# Side-chain swaps in a minibinder against MoaD

The target is molybdenum cofactor biosynthesis protein MoaD from Bacteroidota.

Target sequence: MIKVKFTSALKQFFPDLIAQELEGASIKEIITSIESIYPGMQDYLLEEDGSLRKHVNIFVRDEMMVDRKTLSDTLNEGDEVLIFQALSGG

Starting binder sequence: DKFREALEEFRKELRATGVLTDEQVDRTVRRIADILAGEKDAVEELRKFAAQLVEYLLEKKAQ

This is the structural model for those sequences.
């Protein structure tokens, strides 16, 4: 299971948002898992082409994710993922 | 240059947390700089990201 946490800025848009433990071997899979719990979140995090929106940042194991285009950064059991929103526009 | 000033403030704040190594700090600052380069509101966005990350790292350290 992957520990997924969200910043307080995201809670302004999703007030029921809480930390989750989710299945996923990559960032792409984790976002799919988030969507199953919070319908509409994927559209908020990703562009239409599936890449990460510029105002969204994801931190994996204390490192900023690398592959924002295909979201292929791999995850291991017990990893921590933190999802940030850098913009307030929306 | 306000963007460069904001990046240096961010670097100092990250180092002050004591959670990340100097190498991790440098990589993080470089990556966010690359992401925000050319953005219309780059300074504002950087400061929002910085505040959120610093808050998270301090909370993690306090555990």
């Amino acid at each position: 299971m992957i520990k997924v946490k969200f910043t307080s800025a995201l809670k302004q848009f999703f007030p029921d948002l809480i930390a989750q433990e989710l299945e996923g071997a990559s960032i792409k899979e984790i976002i799919t898992s988030i969507e199953s719990i919070y319908p509409g979140m994927q559209d908020y995090l990703l562009e239409e082409d599936g890449s990460l929106r510029k105002h969204v940042n994801i931190f994996v194991r204390d490192e900023m994710m690398v592959d924002r285009k295909t979201l292929s950064d791999t995850l291991n059991e017990g990893d921590e993922v933190l999802i940030f929103q850098a913009l307030s526009g929306g | 240059d306000k963007f460069r000033e904001a990046l240096e403030e961010f670097r100092k704040e990250l180092r002050a947390t004591g959670v990340l190594t100097d190498e991790q700090v440098d990589r993080t600052v470089r990556r966010i700089a690359d992401i925000l380069a050319g953005e219309k509101d780059a300074v504002e966005e950087l400061r929002k990201f910085a505040a959120q990350l610093v808050e998270y790292l301090l909370e993690k350290k306090a555990q």

All structures and outcomes here are computed predictions, not laboratory measurements.

## Design 1

Is predicted binding worse or better with F49L in the starting binder?

Much better, and this becomes the parent sequence. In binder helix 3, Phe49 lies against the target's Asn57 and Phe84, whereas leucine meets Phe84, Gln85 and Ala86. The smaller side chain probably fits this stretch more comfortably, although binder Glu45 loses contact with target Leu87.

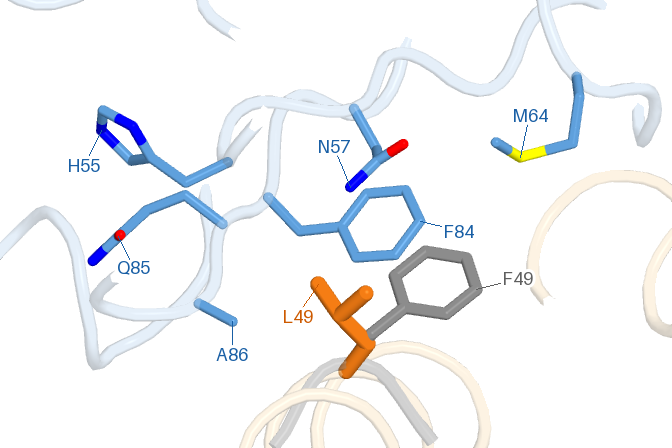
F49L beside target Asn57, Phe84, Gln85 and Ala86, with the old side chain gray, the new one orange and target residues blue. Each close-up shows one of several predicted models, with close polar atoms joined by dashes; the text counts only contacts that most of the models share.

## Design 2

Is predicted binding enhanced by K48N+L57M?

No, it is essentially unaltered, so the parent sequence stays. Both helix 3 positions originally just graze the target. Asn48 now rests on target Leu87 and hydrogen-bonds to its backbone, while Met57 reaches target Phe59, but these added contacts bring no net gain.

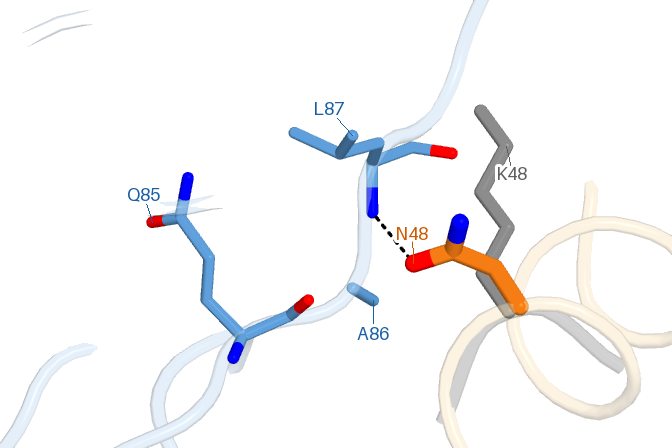
K48N beside target Gln85, Ala86 and Leu87.

## Design 3

Relative to the parent sequence, would L53V be expected to raise or lower binding?

Lower it sharply, most likely. Leucine and valine at this helix 3 position both touch the target's Phe59 and Phe84, but the shorter, beta-branched valine may fill the space less well. Neighboring contacts also rearrange, with binder Arg31 trading backbone hydrogen bonds to target Met65 and Val66 for one to Met64.

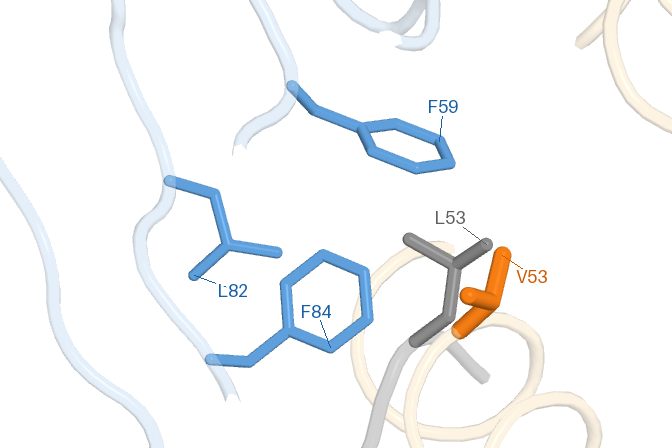
L53V beside target Phe59, Leu82 and Phe84.

## Design 4

In which direction is K60H predicted to shift affinity?

Downward. Lys60, in helix 3, forms a salt bridge with target Asp62, whereas histidine hydrogen-bonds to target Glu80. A shorter, mostly neutral side chain seems a poor substitute in this acidic patch. Binder Arg31 also loses its bond to target Val66.

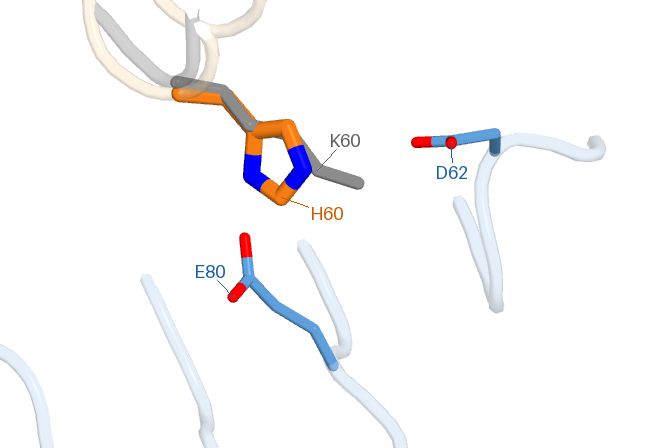
K60H beside target Asp62 and Glu80.

## Design 5

Would the I32E variant be expected to bind better or worse than the parent sequence?

Worse. Position 32, in helix 2, touches target Met64 either way, but glutamate puts a charge against that nonpolar side chain, which is probably costly. Binder Arg31 again gives up its bonds to target Met65 and Val66 for one to Met64.

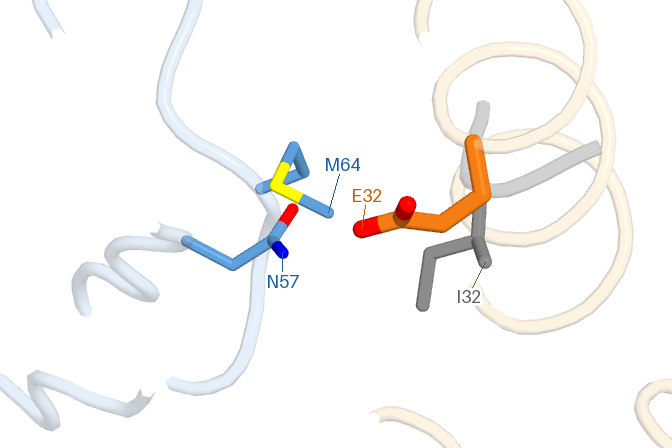
I32E beside target Asn57 and Met64.

## Design 6

If Q52N is introduced, does predicted binding go down?

Yes, it drops. From helix 3, Gln52 hydrogen-bonds to target Thr7 and the Gln85 backbone while resting on Thr7 and Phe84. Asparagine keeps the backbone bond and still touches Thr7, but loses the Thr7 hydrogen bond and the Phe84 contact. One methylene shorter, it apparently cannot reach all three partners.

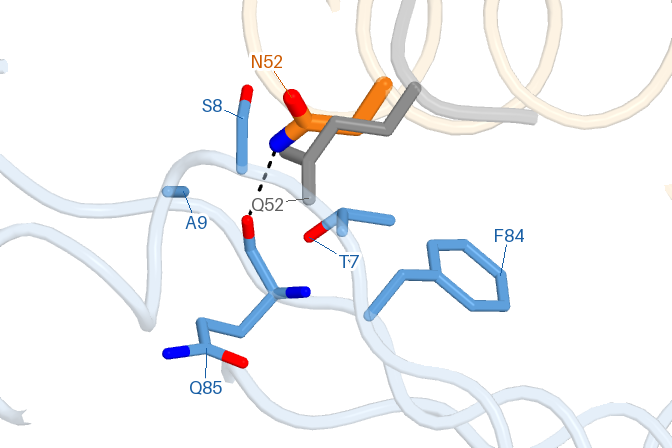
Q52N beside target Thr7, Phe84 and Gln85.

## Design 7

Is modelled binding worse or better with R31L?

Much worse. Arg31, in helix 2, lies along target Met64 and hydrogen-bonds to the backbone of Met65 and Val66. Leucine keeps only the Met64 contact, and binder Leu53 loses touch with target Phe84. The hydrogen bonds seem to outweigh any repulsion between Arg31 and the nearby target Arg68.

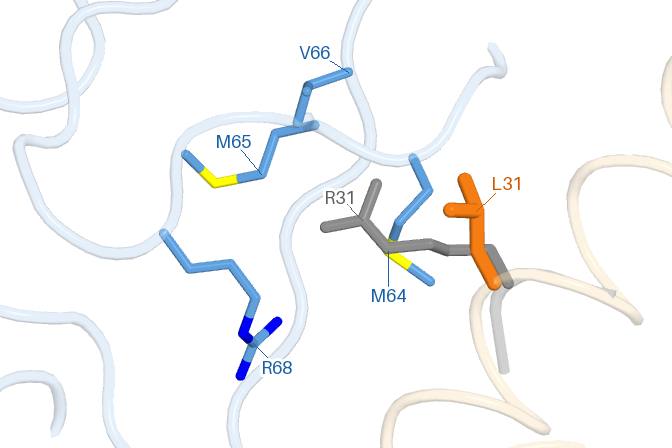
R31L beside target Met64, Met65, Val66 and Arg68.

## Design 8

Does I35M enhance predicted binding?

No, it diminishes it. Ile35, in helix 2, only brushes target Lys54, Asn57, Met64 and Arg68, while methionine settles against Asn57. That firmer contact may come at a price, since binder Arg31 no longer bonds to target Val66.

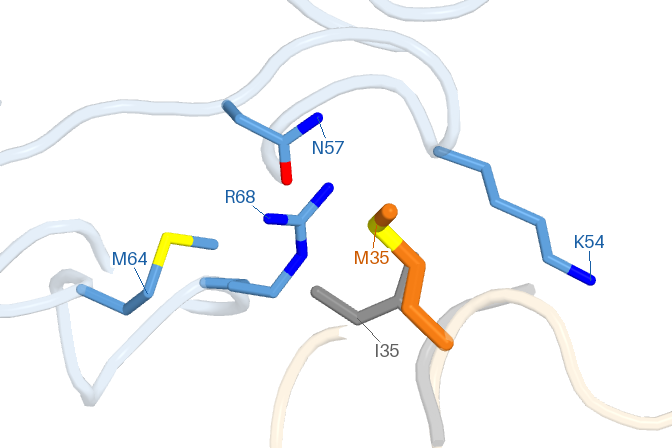
I35M beside target Lys54, Asn57, Met64 and Arg68.

## Design 9

Would R31M be expected to raise or lower binding relative to the parent sequence?

Lower it, most likely, though less severely than R31L. Methionine preserves the contact with target Met64, perhaps mimicking arginine's long stem better than leucine does. Neither replacement has a side chain that can donate hydrogen bonds to the target backbone.

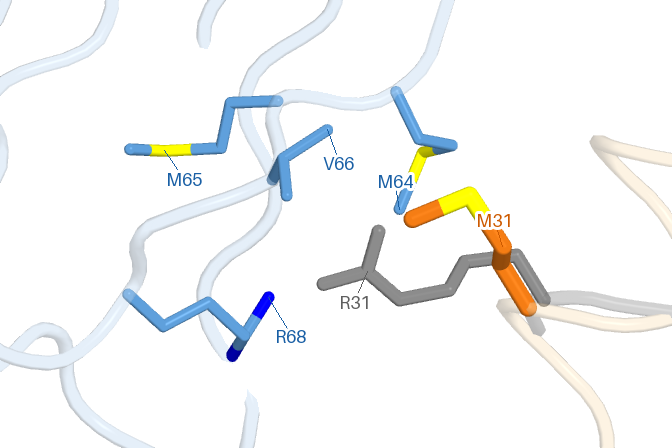
R31M beside target Met64, Met65, Val66 and Arg68.

## Design 10

Which way does L53E move predicted affinity?

Steeply downward. The variant cannot be placed reliably on the target, so its contacts are unknown. Leu53 sits against target Phe59 and Phe84, and burying a carboxylate beside those rings would probably be very unfavorable.

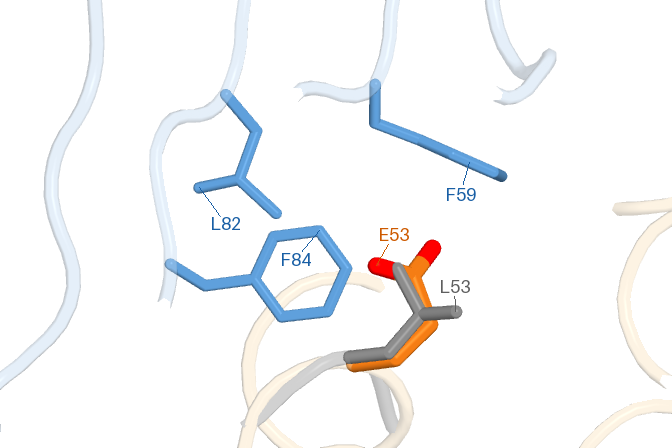
L53E laid onto the parent sequence's pose, beside target Phe59, Leu82 and Phe84.

## Design 11

Is I32M+K60R predicted to bind better or worse than the parent sequence?

Better, and both swaps enter the new parent sequence. Met32 keeps isoleucine's contact with target Met64 and also reaches Phe84, while Arg60 retains the salt bridge to target Asp62. The extra nonpolar contact is a plausible explanation, but neither swap is tested alone, so the gain belongs to the pair.

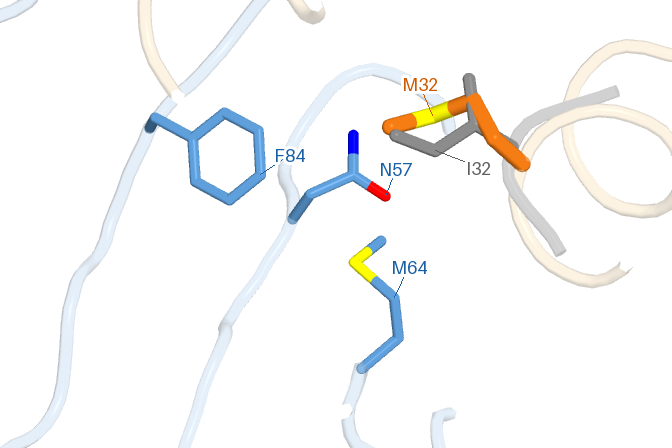
I32M beside target Asn57, Met64 and Phe84.

## Design 12

With T28V+L53I, does computed binding go down?

Yes, it drops sharply. In helix 2, Val28 makes firm contact with target Phe59, which threonine only skims. However, Ile53 keeps only target Phe84, and both it and binder Leu20 lose Phe59. The result echoes L53V and suggests that beta-branching suits position 53 poorly, though T28V may contribute.

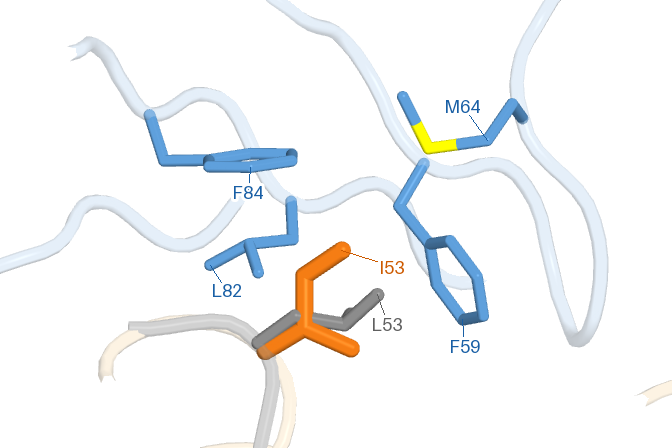
L53I beside target Phe59, Met64, Leu82 and Phe84.

## Design 13

Is predicted binding worse or better with M32F?

Worse. Phenylalanine touches target Met64 and Phe84 just as methionine does, but the rigid ring may crowd its neighbors. Binder Arg31 loses its bond to target Val66, and binder Tyr56 loses contact with target Phe59.

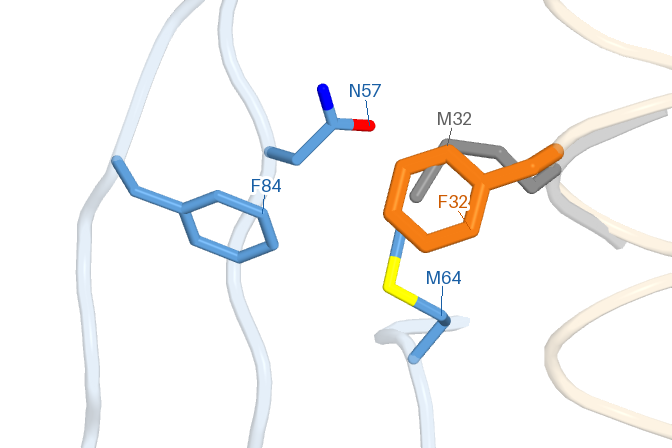
M32F beside target Asn57, Met64 and Phe84.

## Design 14

Is modelled binding enhanced by L49F?

No, it is greatly diminished. The restored phenylalanine returns to target Asn57 and Phe84, abandoning Gln85 and Ala86. Binder Thr28 gains a contact with target Phe59, but the Met32–Phe84, Leu20–Phe59 and Arg31–Val66 binder–target contacts disappear. The preference for leucine thus holds in a second background.

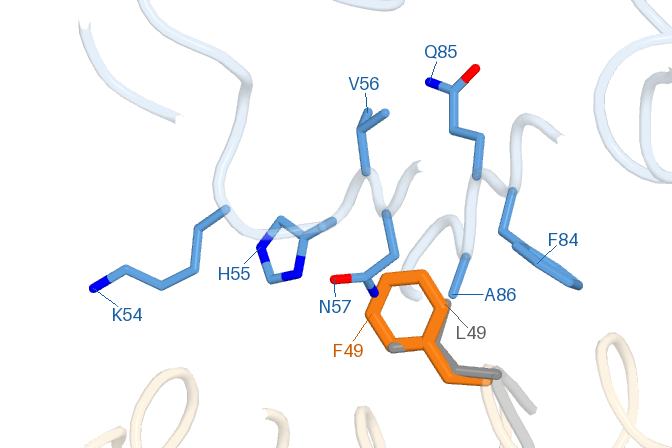
L49F beside target Asn57, Phe84, Gln85 and Ala86.

## Design 15

Relative to the parent sequence, would Q24Y+E44R be expected to raise or lower binding?

Lower it greatly, most likely. Gln24 in helix 2 lightly touches target Asp62 and Glu63, and Glu44 in helix 3 grazes target Ser88. The variant has no dependable modelled pose, and those faint original contacts explain neither the loss nor which swap causes it.

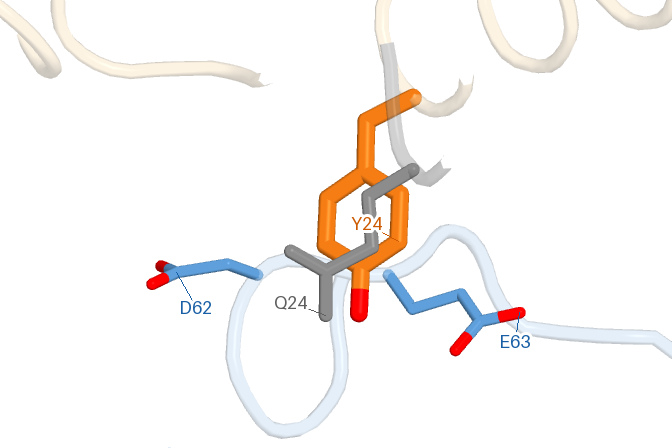
Q24Y beside target Asp62 and Glu63.

## Design 16

In which direction does D1S shift predicted affinity?

Upward, and the swap joins the parent sequence. It removes a negative charge from the binder's N-terminus. Neither aspartate nor serine makes a lasting contact with the target, so the contacts do not account for the gain.

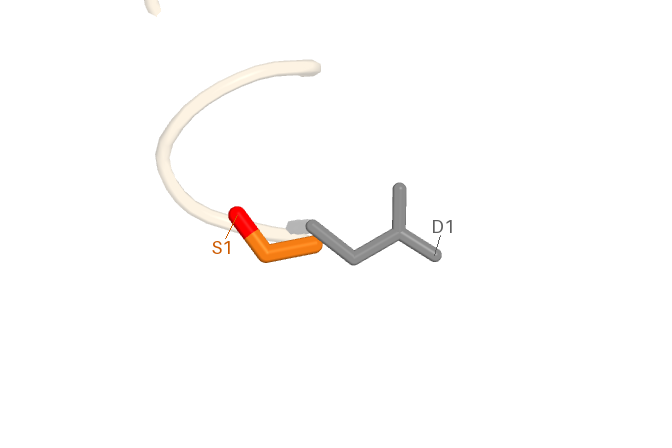
D1S, with no target residue close enough to be drawn.

## Design 17

Would R27N+R60I be expected to bind better or worse than the parent sequence?

Worse. Arg27 in helix 2 and Arg60 in helix 3 form salt bridges with target Glu63 and Asp62, respectively. Asn27 makes no stable contact, and Ile60 scarcely reaches target Glu80. Binder Gln24 picks up a hydrogen bond to Asp62, but that apparently cannot replace two charge pairs. Each swap's share of the loss is unknown.

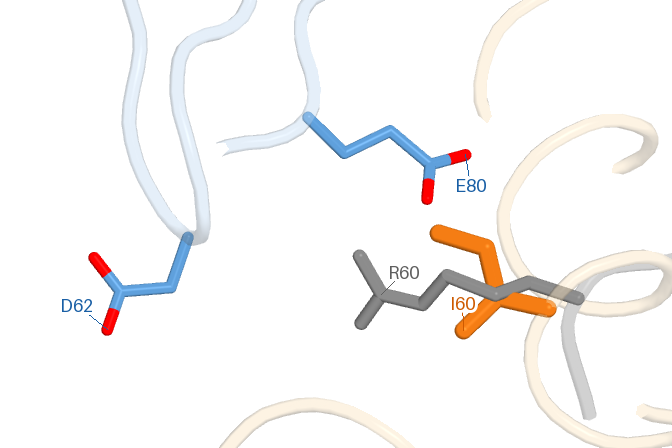
R60I beside target Asp62 and Glu80.

## What this target wants from a binder

The best design overall carries D1S+I32M+F49L+K60R and is predicted to bind far better than the starting binder.

Final binder sequence: SKFREALEEFRKELRATGVLTDEQVDRTVRRMADILAGEKDAVEELRKLAAQLVEYLLERKAQ

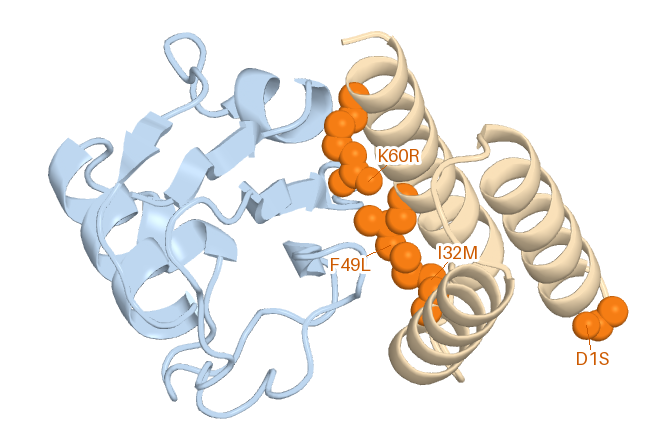
The final complex, with the target pale blue, the binder pale orange and side chains that differ from the start as orange spheres.

The predictions favor a closely fitted nonpolar core against the target's Phe59, Met64 and Phe84. They prefer leucine at binder positions 49 and 53. At position 32, flexible methionine beats phenylalanine, though its advantage over isoleucine is seen only together with K60R.

Around that core, they favor long polar side chains: Arg31 for the target backbone at Met65 and Val66, and Gln52 for target Thr7 and the Gln85 backbone. Lysine or arginine at position 60 suits target Asp62, and Arg27 pairs with target Glu63, though it is never changed alone. Binder Tyr56, bonded to target Glu80, and binder Glu39, paired with target Lys54, also support the modelled interface but are untested. Serine is preferred to aspartate at position 1 for reasons that remain unclear.

The predictions disfavor negative charge at positions 32 and 53, aromatic rings at 32 and 49, beta-branching at 53, methionine at 35, and shorter side chains that give up the polar contacts at 31, 52 and 60. An added contact is not enough in itself, especially when it comes with the loss of Arg31's backbone bonds.